Client: The target is pyrin, with this sequence: MAKTPSDHLLSTLEELVPYDFEKFKFKLQNTSVQKEHSRIPRSQIQRARPVKMATLLVTYYGEEYAVQLTLQVLRAINQRLLAEELHRAAIQGHWRHLAQG

The starting design is an 81-residue minibinder: SSQEILKELLEMAKKEDDIEKLFEIVVGIIDVAMSSEDDAADEPMKELNKILEEKYGMSEEEIKEFQDKAFDVMYARRLQQ

A model of the two together, with the target as the first chain:
């Protein structure tokens, strides 16, 4: 079975070393997207390990926005290669799914 | 409590005119916020952004850079403990 957006988010977040994962949490909390979406509670972000974080992102923002938000935060913490890998994986999964109908 | 500490740090930030002393206060705010597992830090962090913007005239980009540097100092200090 093809990986879901949540699976790709998990794989990406698991590659962050502790410093980068904590900075990811910090930048996620300071990202200014709350106008149209319910914000993930800080308590849940601070407690989250990568598995829970991937689940929270999809639960609160939906698959497509969760990926876009994650890319934004990864770039903000200078994880550009990891962001590019996530972007490619999400596009390839999306295009293959849509192309097959 | 984390909420009381954050409130005190925010009041110090509001009164501080020295940017280097302000930076140290912000390091402290981020340290407490990142140590808290409850929602105690949500409103204090919004208030910090407001102080940096309104009192110090920082742009969104300047606030990000200032807080990024403060986060880096906070984390570096934790590694030395």
């Amino acid at each position: 079975m093809a990986k879901t957006p949540s699976d790709h988010l998990l794989s990406t977040l698991e590659e962050l070393v502790p410093y980068d994962f904590e900075k990811f949490k910090f930048k996620l909390q300071n990202t200014s997207v709350q106008k149209e979406h319910s914000r993930i509670p800080r308590s849940q972000i601070q407690r989250a390990r990568p598995v829970k974080m991937a689940t929270l992102l999809v639960t609160y923002y939906g698959e497509e926005y969760a990926v876009q938000l994650t890319l934004q935060v990864l770039r903000a913490i200078n994880q550009r290669l990891l962001a590019e890998e996530l972007h490619r994986a999400a596009i390839q999964g999306h295009w293959r799914h849509l192309a097959q109908g | 409590s984390s909420q009381e500490i954050l409130k005190e740090l925010l009041e110090m930030a509001k009164k501080e005119d020295d940017i280097e002393k302000l930076f140290e206060i912000v390091v402290g705010i981020i340290d407490v916020a990142m140590s808290s597992e409850d929602d105690a830090a949500d409103e204090p962090m919004k208030e910090l952004n407001k102080i940096l913007e309104e009192k110090y005239g920082m742009s969104e980009e300047e606030i990000k850079e200032f807080q990024d540097k403060a986060f880096d100092v906070m984390y570096a200090r934790r590694l030395q403990q």

How does it sit?

Consultant: Every structure and binding outcome here is a computed prediction, not a measurement. Binder I30 and M34 on helix 2 and F71 on helix 4 gather around pyrin's F26. Helix 4 also lays Y75 against target Y19 and E22, and pairs D68 and D72 with target K27 and K23. Helix 3 meets target R42.

Client: The first trial is M34→F + F71→V. M34 touches target F26 and Q46, and F71 touches target Y19, E22, K23 and F26. Should this bind worse than the starting design?

Consultant: Yes, far worse in the prediction, with no reliable placement. Valine may underfill the site, or phenylalanine may crowd position 34. The starting design remains the parent sequence, meaning the best so far.

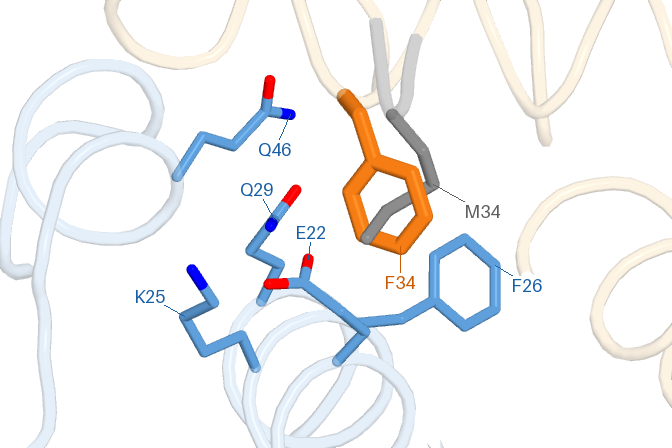
M34→F beside target E22, K25, F26, Q29 and Q46, with the old side chain gray, the new one orange and target residues blue. Only one of the repeated predictions is pictured each time, with dashes for its possible hydrogen bonds; the description keeps to bonds found in a majority of the models.

Client: S35, on helix 2, has no lasting contact with pyrin. Would binding be better or worse after S35→G?

Consultant: Neither, it is predicted to be similar. Glycine makes no steady contact either, which may be why, although binder M45 now meets target F26. The mutation is not kept.

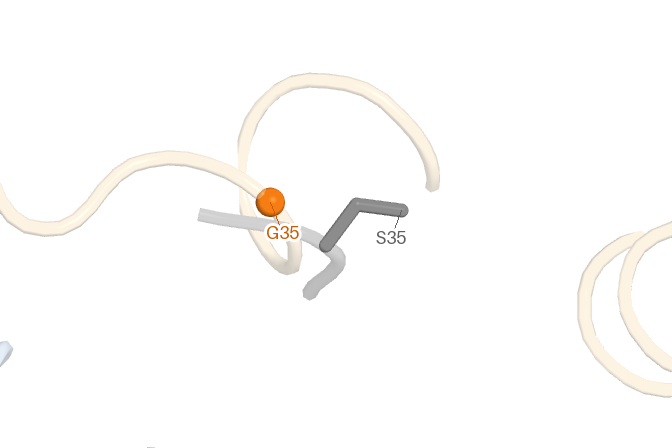
S35→G, with no target residue near enough to draw.

Client: Tell me what D42→S + F71→Y does to affinity. D42 forms a salt bridge with target R42, and F71 lies against target Y19, E22, K23 and F26.

Consultant: It lowers predicted affinity sharply, leaving the binding position uncertain. The lost charge pair or the added hydroxyl could be responsible.

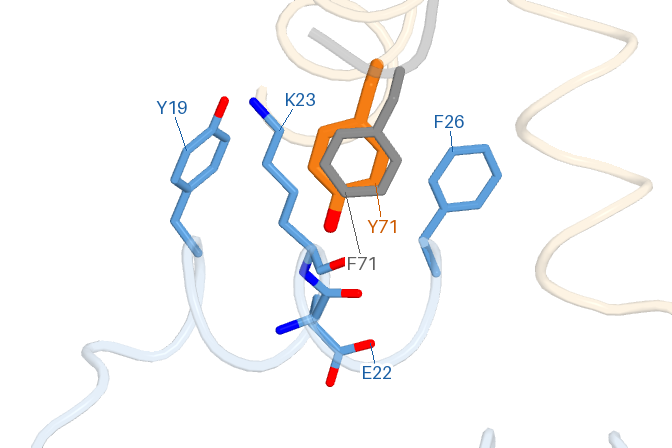
F71→Y among target Y19, E22, K23 and F26.

Client: Should M34→S + S36→T + K64→Y bind worse than the parent sequence? M34 rests on target F26 and Q46, while loop residue S36 grazes target Q46 and helix 4's K64 grazes target K27.

Consultant: Yes, it is predicted to be worse, and no dependable arrangement emerges. Serine probably cannot replace methionine's hydrophobic contact, but the three effects are inseparable.

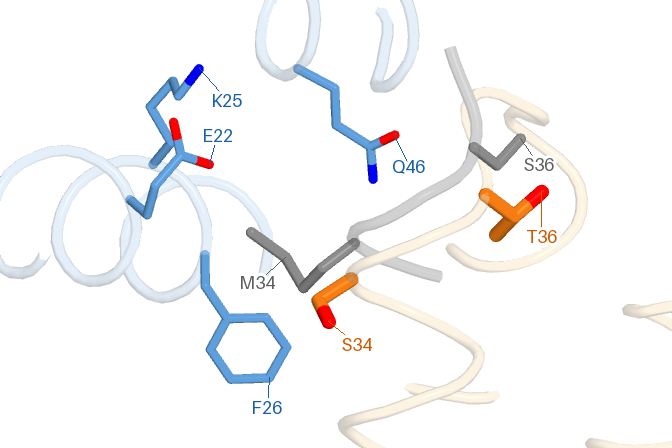
M34→S + S36→T near target E22, K25, F26 and Q46.

Client: Would binding be better or worse after F71→W alone, at the contact with target Y19, E22, K23 and F26?

Consultant: Much worse, as modelled, with no convincing placement. The larger double ring probably does not fit the space that phenylalanine occupies.

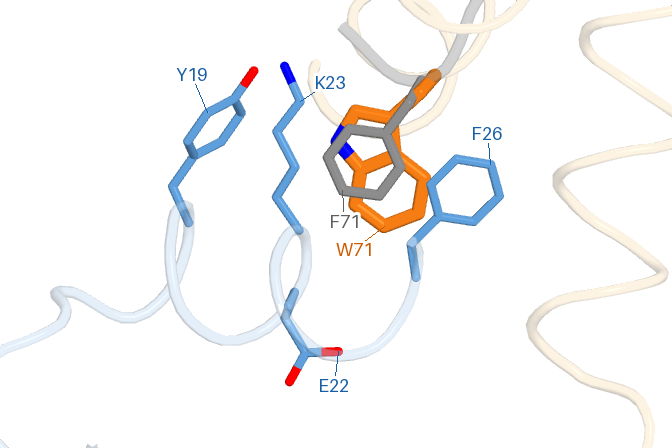
F71→W with target Y19, E22, K23 and F26.

Client: What does E37→D + D39→Y + D68→E do to affinity? Loop residue E37 touches target R47, helix 3's D39 hydrogen-bonds to target R42 and S43, and D68 pairs with target K27.

Consultant: Predicted affinity drops steeply, and the complex is uncertain. An aspartate suits the backbone amides at the start of a target helix, so losing D39 is a plausible cause, though both other acids change their reach too.

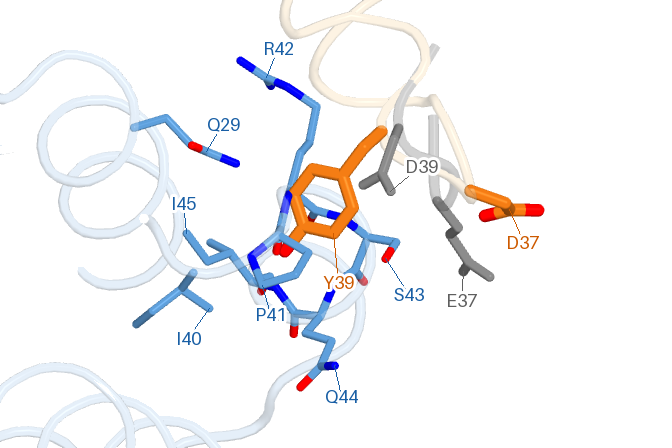
D39→Y + E37→D, overlaid on the parent sequence's pose, near target I40, P41, R42 and S43.

Client: A33, on helix 2, only brushes target R42 and Q46. Should A33→T bind worse?

Consultant: No, it is predicted to bind better, and becomes the parent sequence. The backbones of binder T33 and S36 now hydrogen-bond to target R42 and Q46, and binder M45 meets target F26. Since those bonds use the main chain, threonine may help by adjusting how this stretch sits.

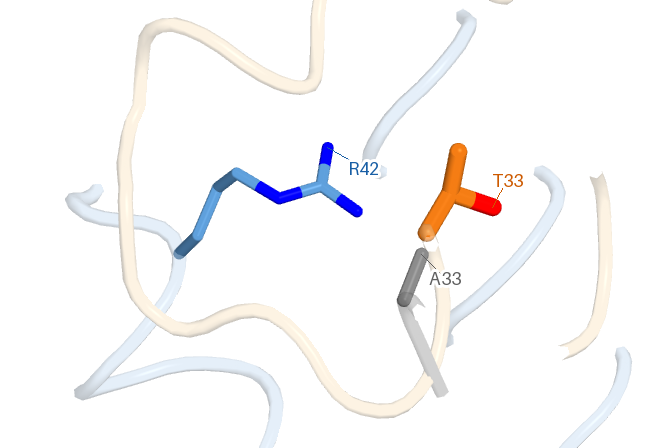
A33→T beside target R42.

Client: Would binding be better or worse after M34→W + E37→Q + D39→W? M34 contacts target F26 and Q46, E37 touches target S43 and pairs with R47, and D39 bonds to target R42's backbone.

Consultant: Far worse, the prediction says, without a trustworthy placement. Adding two bulky rings while removing two acids near pyrin's arginines probably spoils both shape and charge matching.

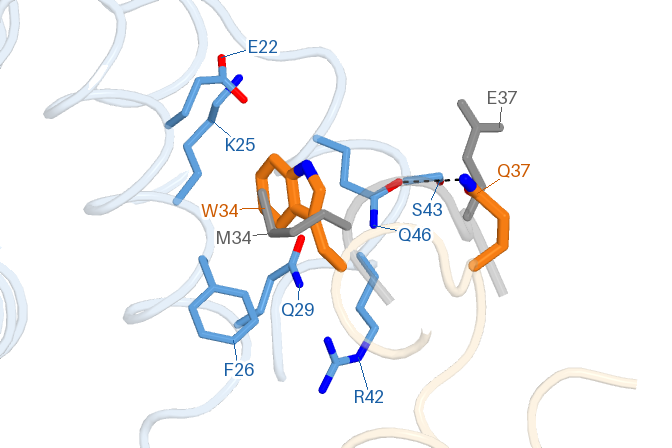
M34→W + E37→Q near target F26, R42, S43 and Q46.

Client: Tell me what I30→V + D42→Y + K64→E does to affinity. I30 touches target F26, D42 forms salt bridges with target R39 and R42, and K64 bonds to target A76's backbone.

Consultant: It raises predicted affinity, and all three carry forward. V30 stays on target F26, joined by binder Q67. Y42 lies against target Q29, R39 and R42 and bonds to the backbone of target I40, while E64 skims target K27. Tyrosine's broad surface may repay the lost salt bridges, but no mutation can be credited alone.

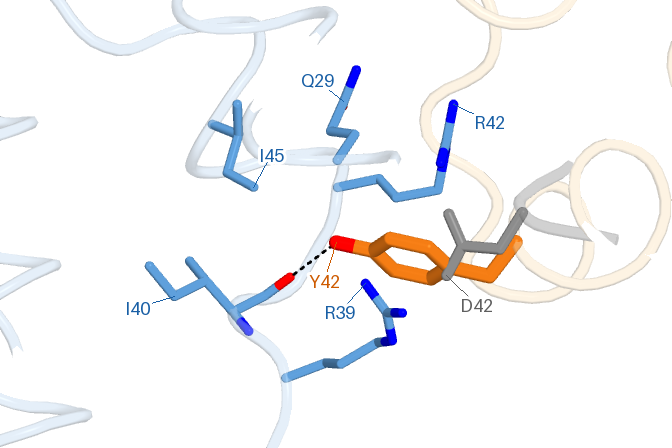
D42→Y among target Q29, R39, I40, R42 and I45.

Client: Should T33→A + Q67→G bind worse than this parent sequence? T33's backbone bonds to target R42 and Q46, and Q67, on helix 4, touches target F26.

Consultant: Yes, worse binding is expected. A33 keeps only the bond to target R42, G67 hardly reaches target F26, and binder M45 leaves target N30. Either mutation could contribute, and glycine may also loosen the helix.

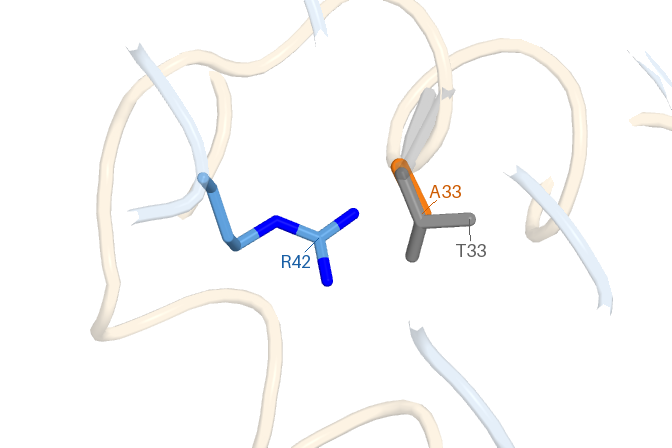
T33→A next to target R42.

Client: Would binding be better or worse after S36→T + P44→Q? S36's backbone bonds to target Q46, and P44, on helix 3, has no steady partner on pyrin.

Consultant: Better, as predicted, so both join the parent sequence. T36 only grazes target R42 and Q46, and Q44 makes no lasting contact. Binder Y42 gains target N30 but loses Q29, I40 and R42. These contacts don't explain the gain; replacing proline might steady helix 3.

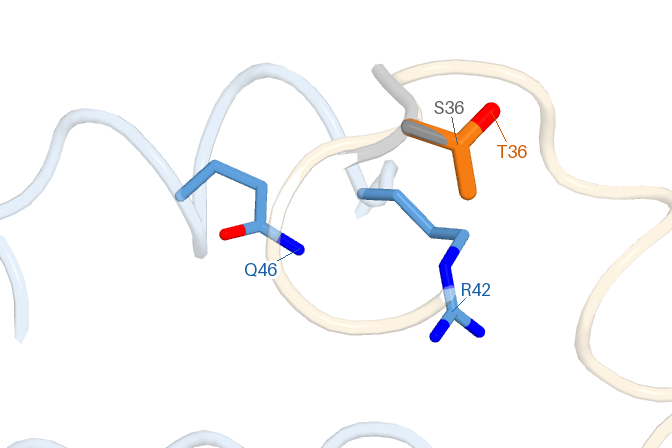
S36→T near target R42 and Q46.

Client: What does F71→Y do to affinity by itself? F71 still sits against target Y19, E22, K23 and F26.

Consultant: It lowers predicted affinity. Tyrosine keeps those neighbours and adds hydrogen bonds to the backbones of target E22 and K23, while binder T36's backbone bonds to target Q46. Burying the hydroxyl may cost more than the new bonds return.

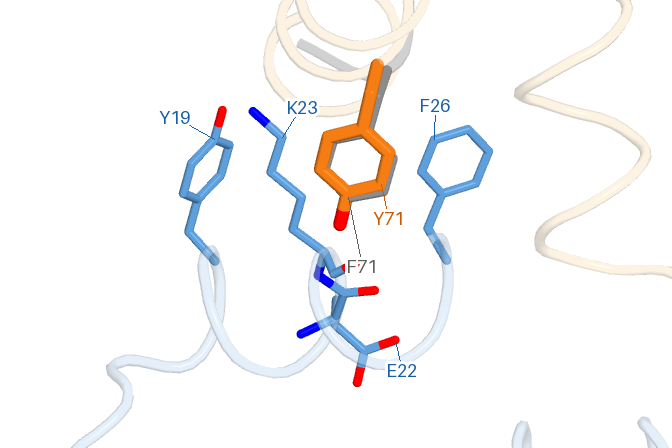
F71→Y against target Y19, E22, K23 and F26.

Client: Y75 rests on target Y19 and E22 and bonds to Y19's backbone. Should Y75→W bind worse?

Consultant: No, it is predicted to be about the same, and is not kept. Tryptophan loses the hydrogen bond but covers target P18 as well as Y19 and E22, so the extra surface may compensate.

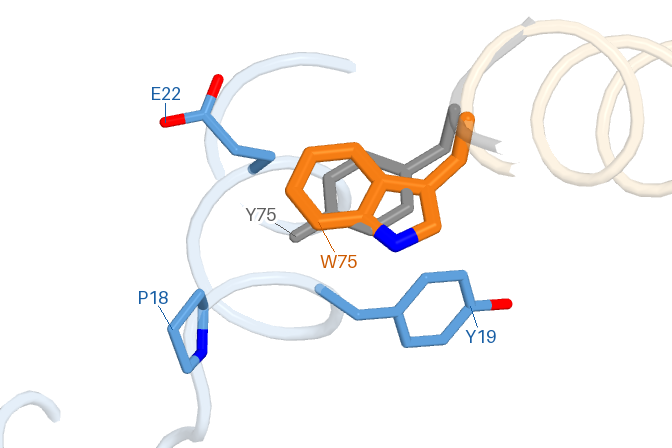
Y75→W beside target P18, Y19 and E22.

Client: A41, on helix 3, nestles against target R42. Would binding be better or worse after A41→G?

Consultant: Worse, by the prediction. Glycine scarcely reaches that arginine, and new contacts from binder T33 to target F26 and R42, and from T36 to R42, don't make up for it. Alanine's methyl probably supports both the packing and the helix.

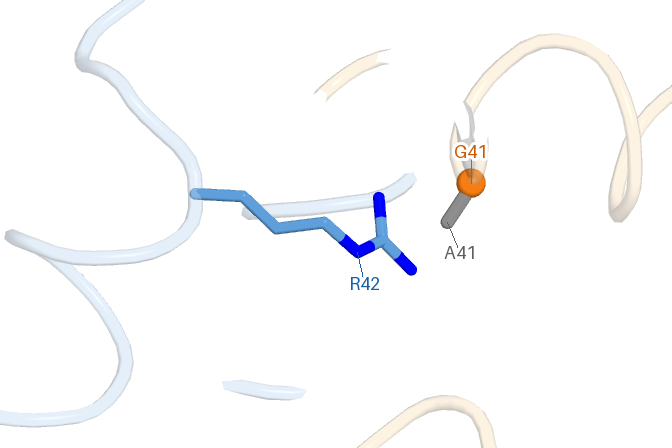
A41→G beside target R42.

Client: Tell me what A41→V + F71→M does to affinity. A41 touches target R42, and F71 touches target Y19, E22, K23 and F26.

Consultant: It lowers computed affinity greatly, with no reliable bound arrangement. Methionine lacks the flat ring, and branched valine may crowd the arginine; either could be at fault.

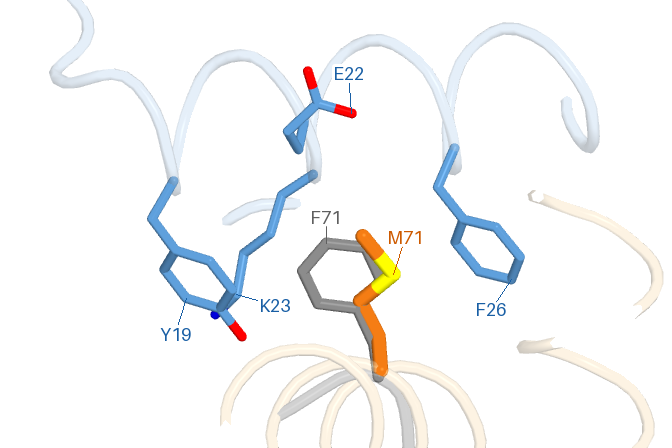
F71→M among target Y19, E22, K23 and F26.

Client: Should D39→Q + Y75→T bind worse? D39 bonds to target R42's backbone, and Y75 contacts target Y19 and E22.

Consultant: Yes, far worse in the prediction. Q39 merely brushes target R39 and R42, and T75 keeps only its packing on target Y19. The backbone bond to target Q46 passes from binder T33 to T36, and Y42 bonds to target S32. Weakening two separate attachment points probably outweighs those additions.

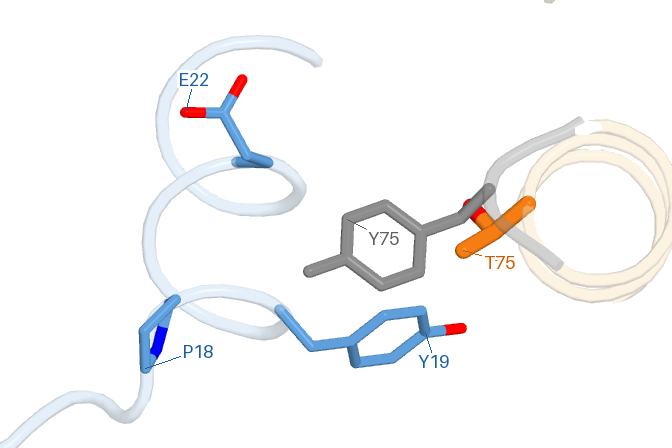
Y75→T near target P18, Y19 and E22.

Client: Would binding be better or worse after Y75→V alone, at that contact with target Y19 and E22?

Consultant: Worse, as modelled. Valine still touches target Y19 but loses its backbone bond and the E22 contact. Together with the tryptophan result, this suggests the position needs a large ring's reach.

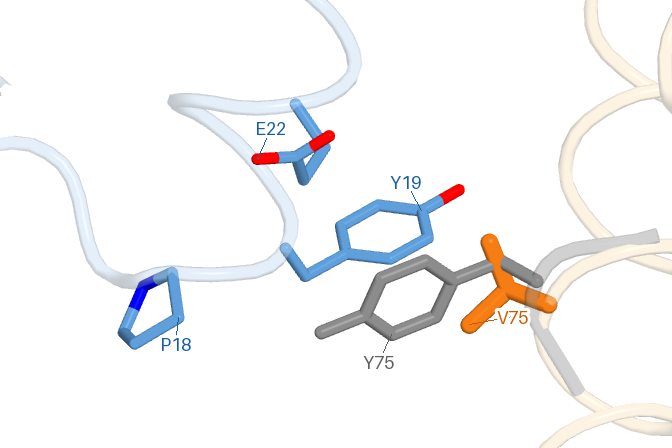
Y75→V with target P18, Y19 and E22.

Client: What does T33→D + A41→E do to affinity? T33's backbone bonds to target R42 and Q46, and A41 lies against target R42.

Consultant: It lowers predicted affinity. D33 forms a salt bridge with target R42 and hydrogen bonds with target Q29 and N30, and binder Y42 bonds to target S32, but E41 hardly meets the arginine. Lost packing and the cost of stripping water from new charges may outweigh these polar contacts.

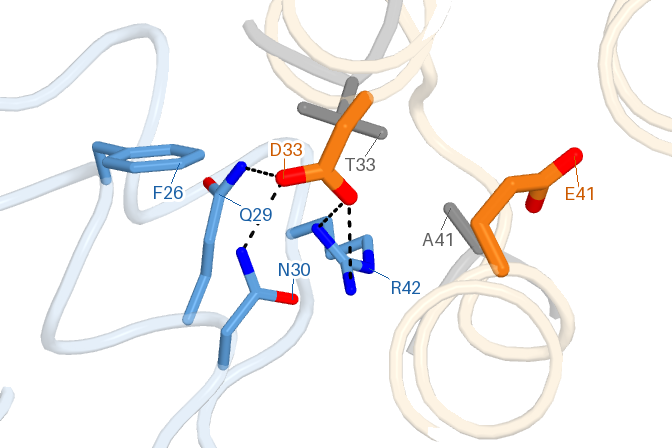
T33→D + A41→E near target F26, Q29, N30 and R42.

Client: Which design is best overall?

Consultant: The one carrying I30→V + A33→T + S36→T + D42→Y + P44→Q + K64→E. It has a confidently modelled interface and is predicted to bind far better than the start: SSQEILKELLEMAKKEDDIEKLFEIVVGIVDVTMSTEDDAAYEQMKELNKILEEKYGMSEEEIEEFQDKAFDVMYARRLQQ

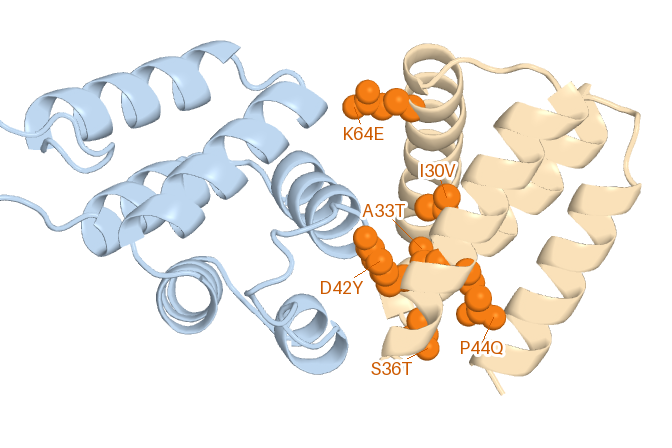
The whole final complex, with pyrin pale blue, the binder pale orange and the side chains that differ from the start as orange spheres.

Client: What does this target want from a binder?

Consultant: The predictions favor hydrophobic cover for target F26, supplied by binder V30, M34, M45 and F71. Position 71 prefers phenylalanine, since tyrosine and tryptophan each do worse alone. Position 75 wants a large aromatic, tyrosine or tryptophan, against target Y19 and E22.

Around that core, the favored design sets acids against basic residues: binder E64 and D68 with target K27, D72 with target K23, and E37 with target R47. Target R42 is held by binder D39, a small alanine at 41 and the backbone of threonine 33. Binder Y42, T36 and Q44 belong to favored combinations, though their separate effects are unknown.

The predictions argue against glycine at 41 and short side chains at 75. Replacing M34 or D39 also looks risky, although that evidence comes only from combined mutations. Extra hydrogen bonds or salt bridges are no reason to give up a close nonpolar fit.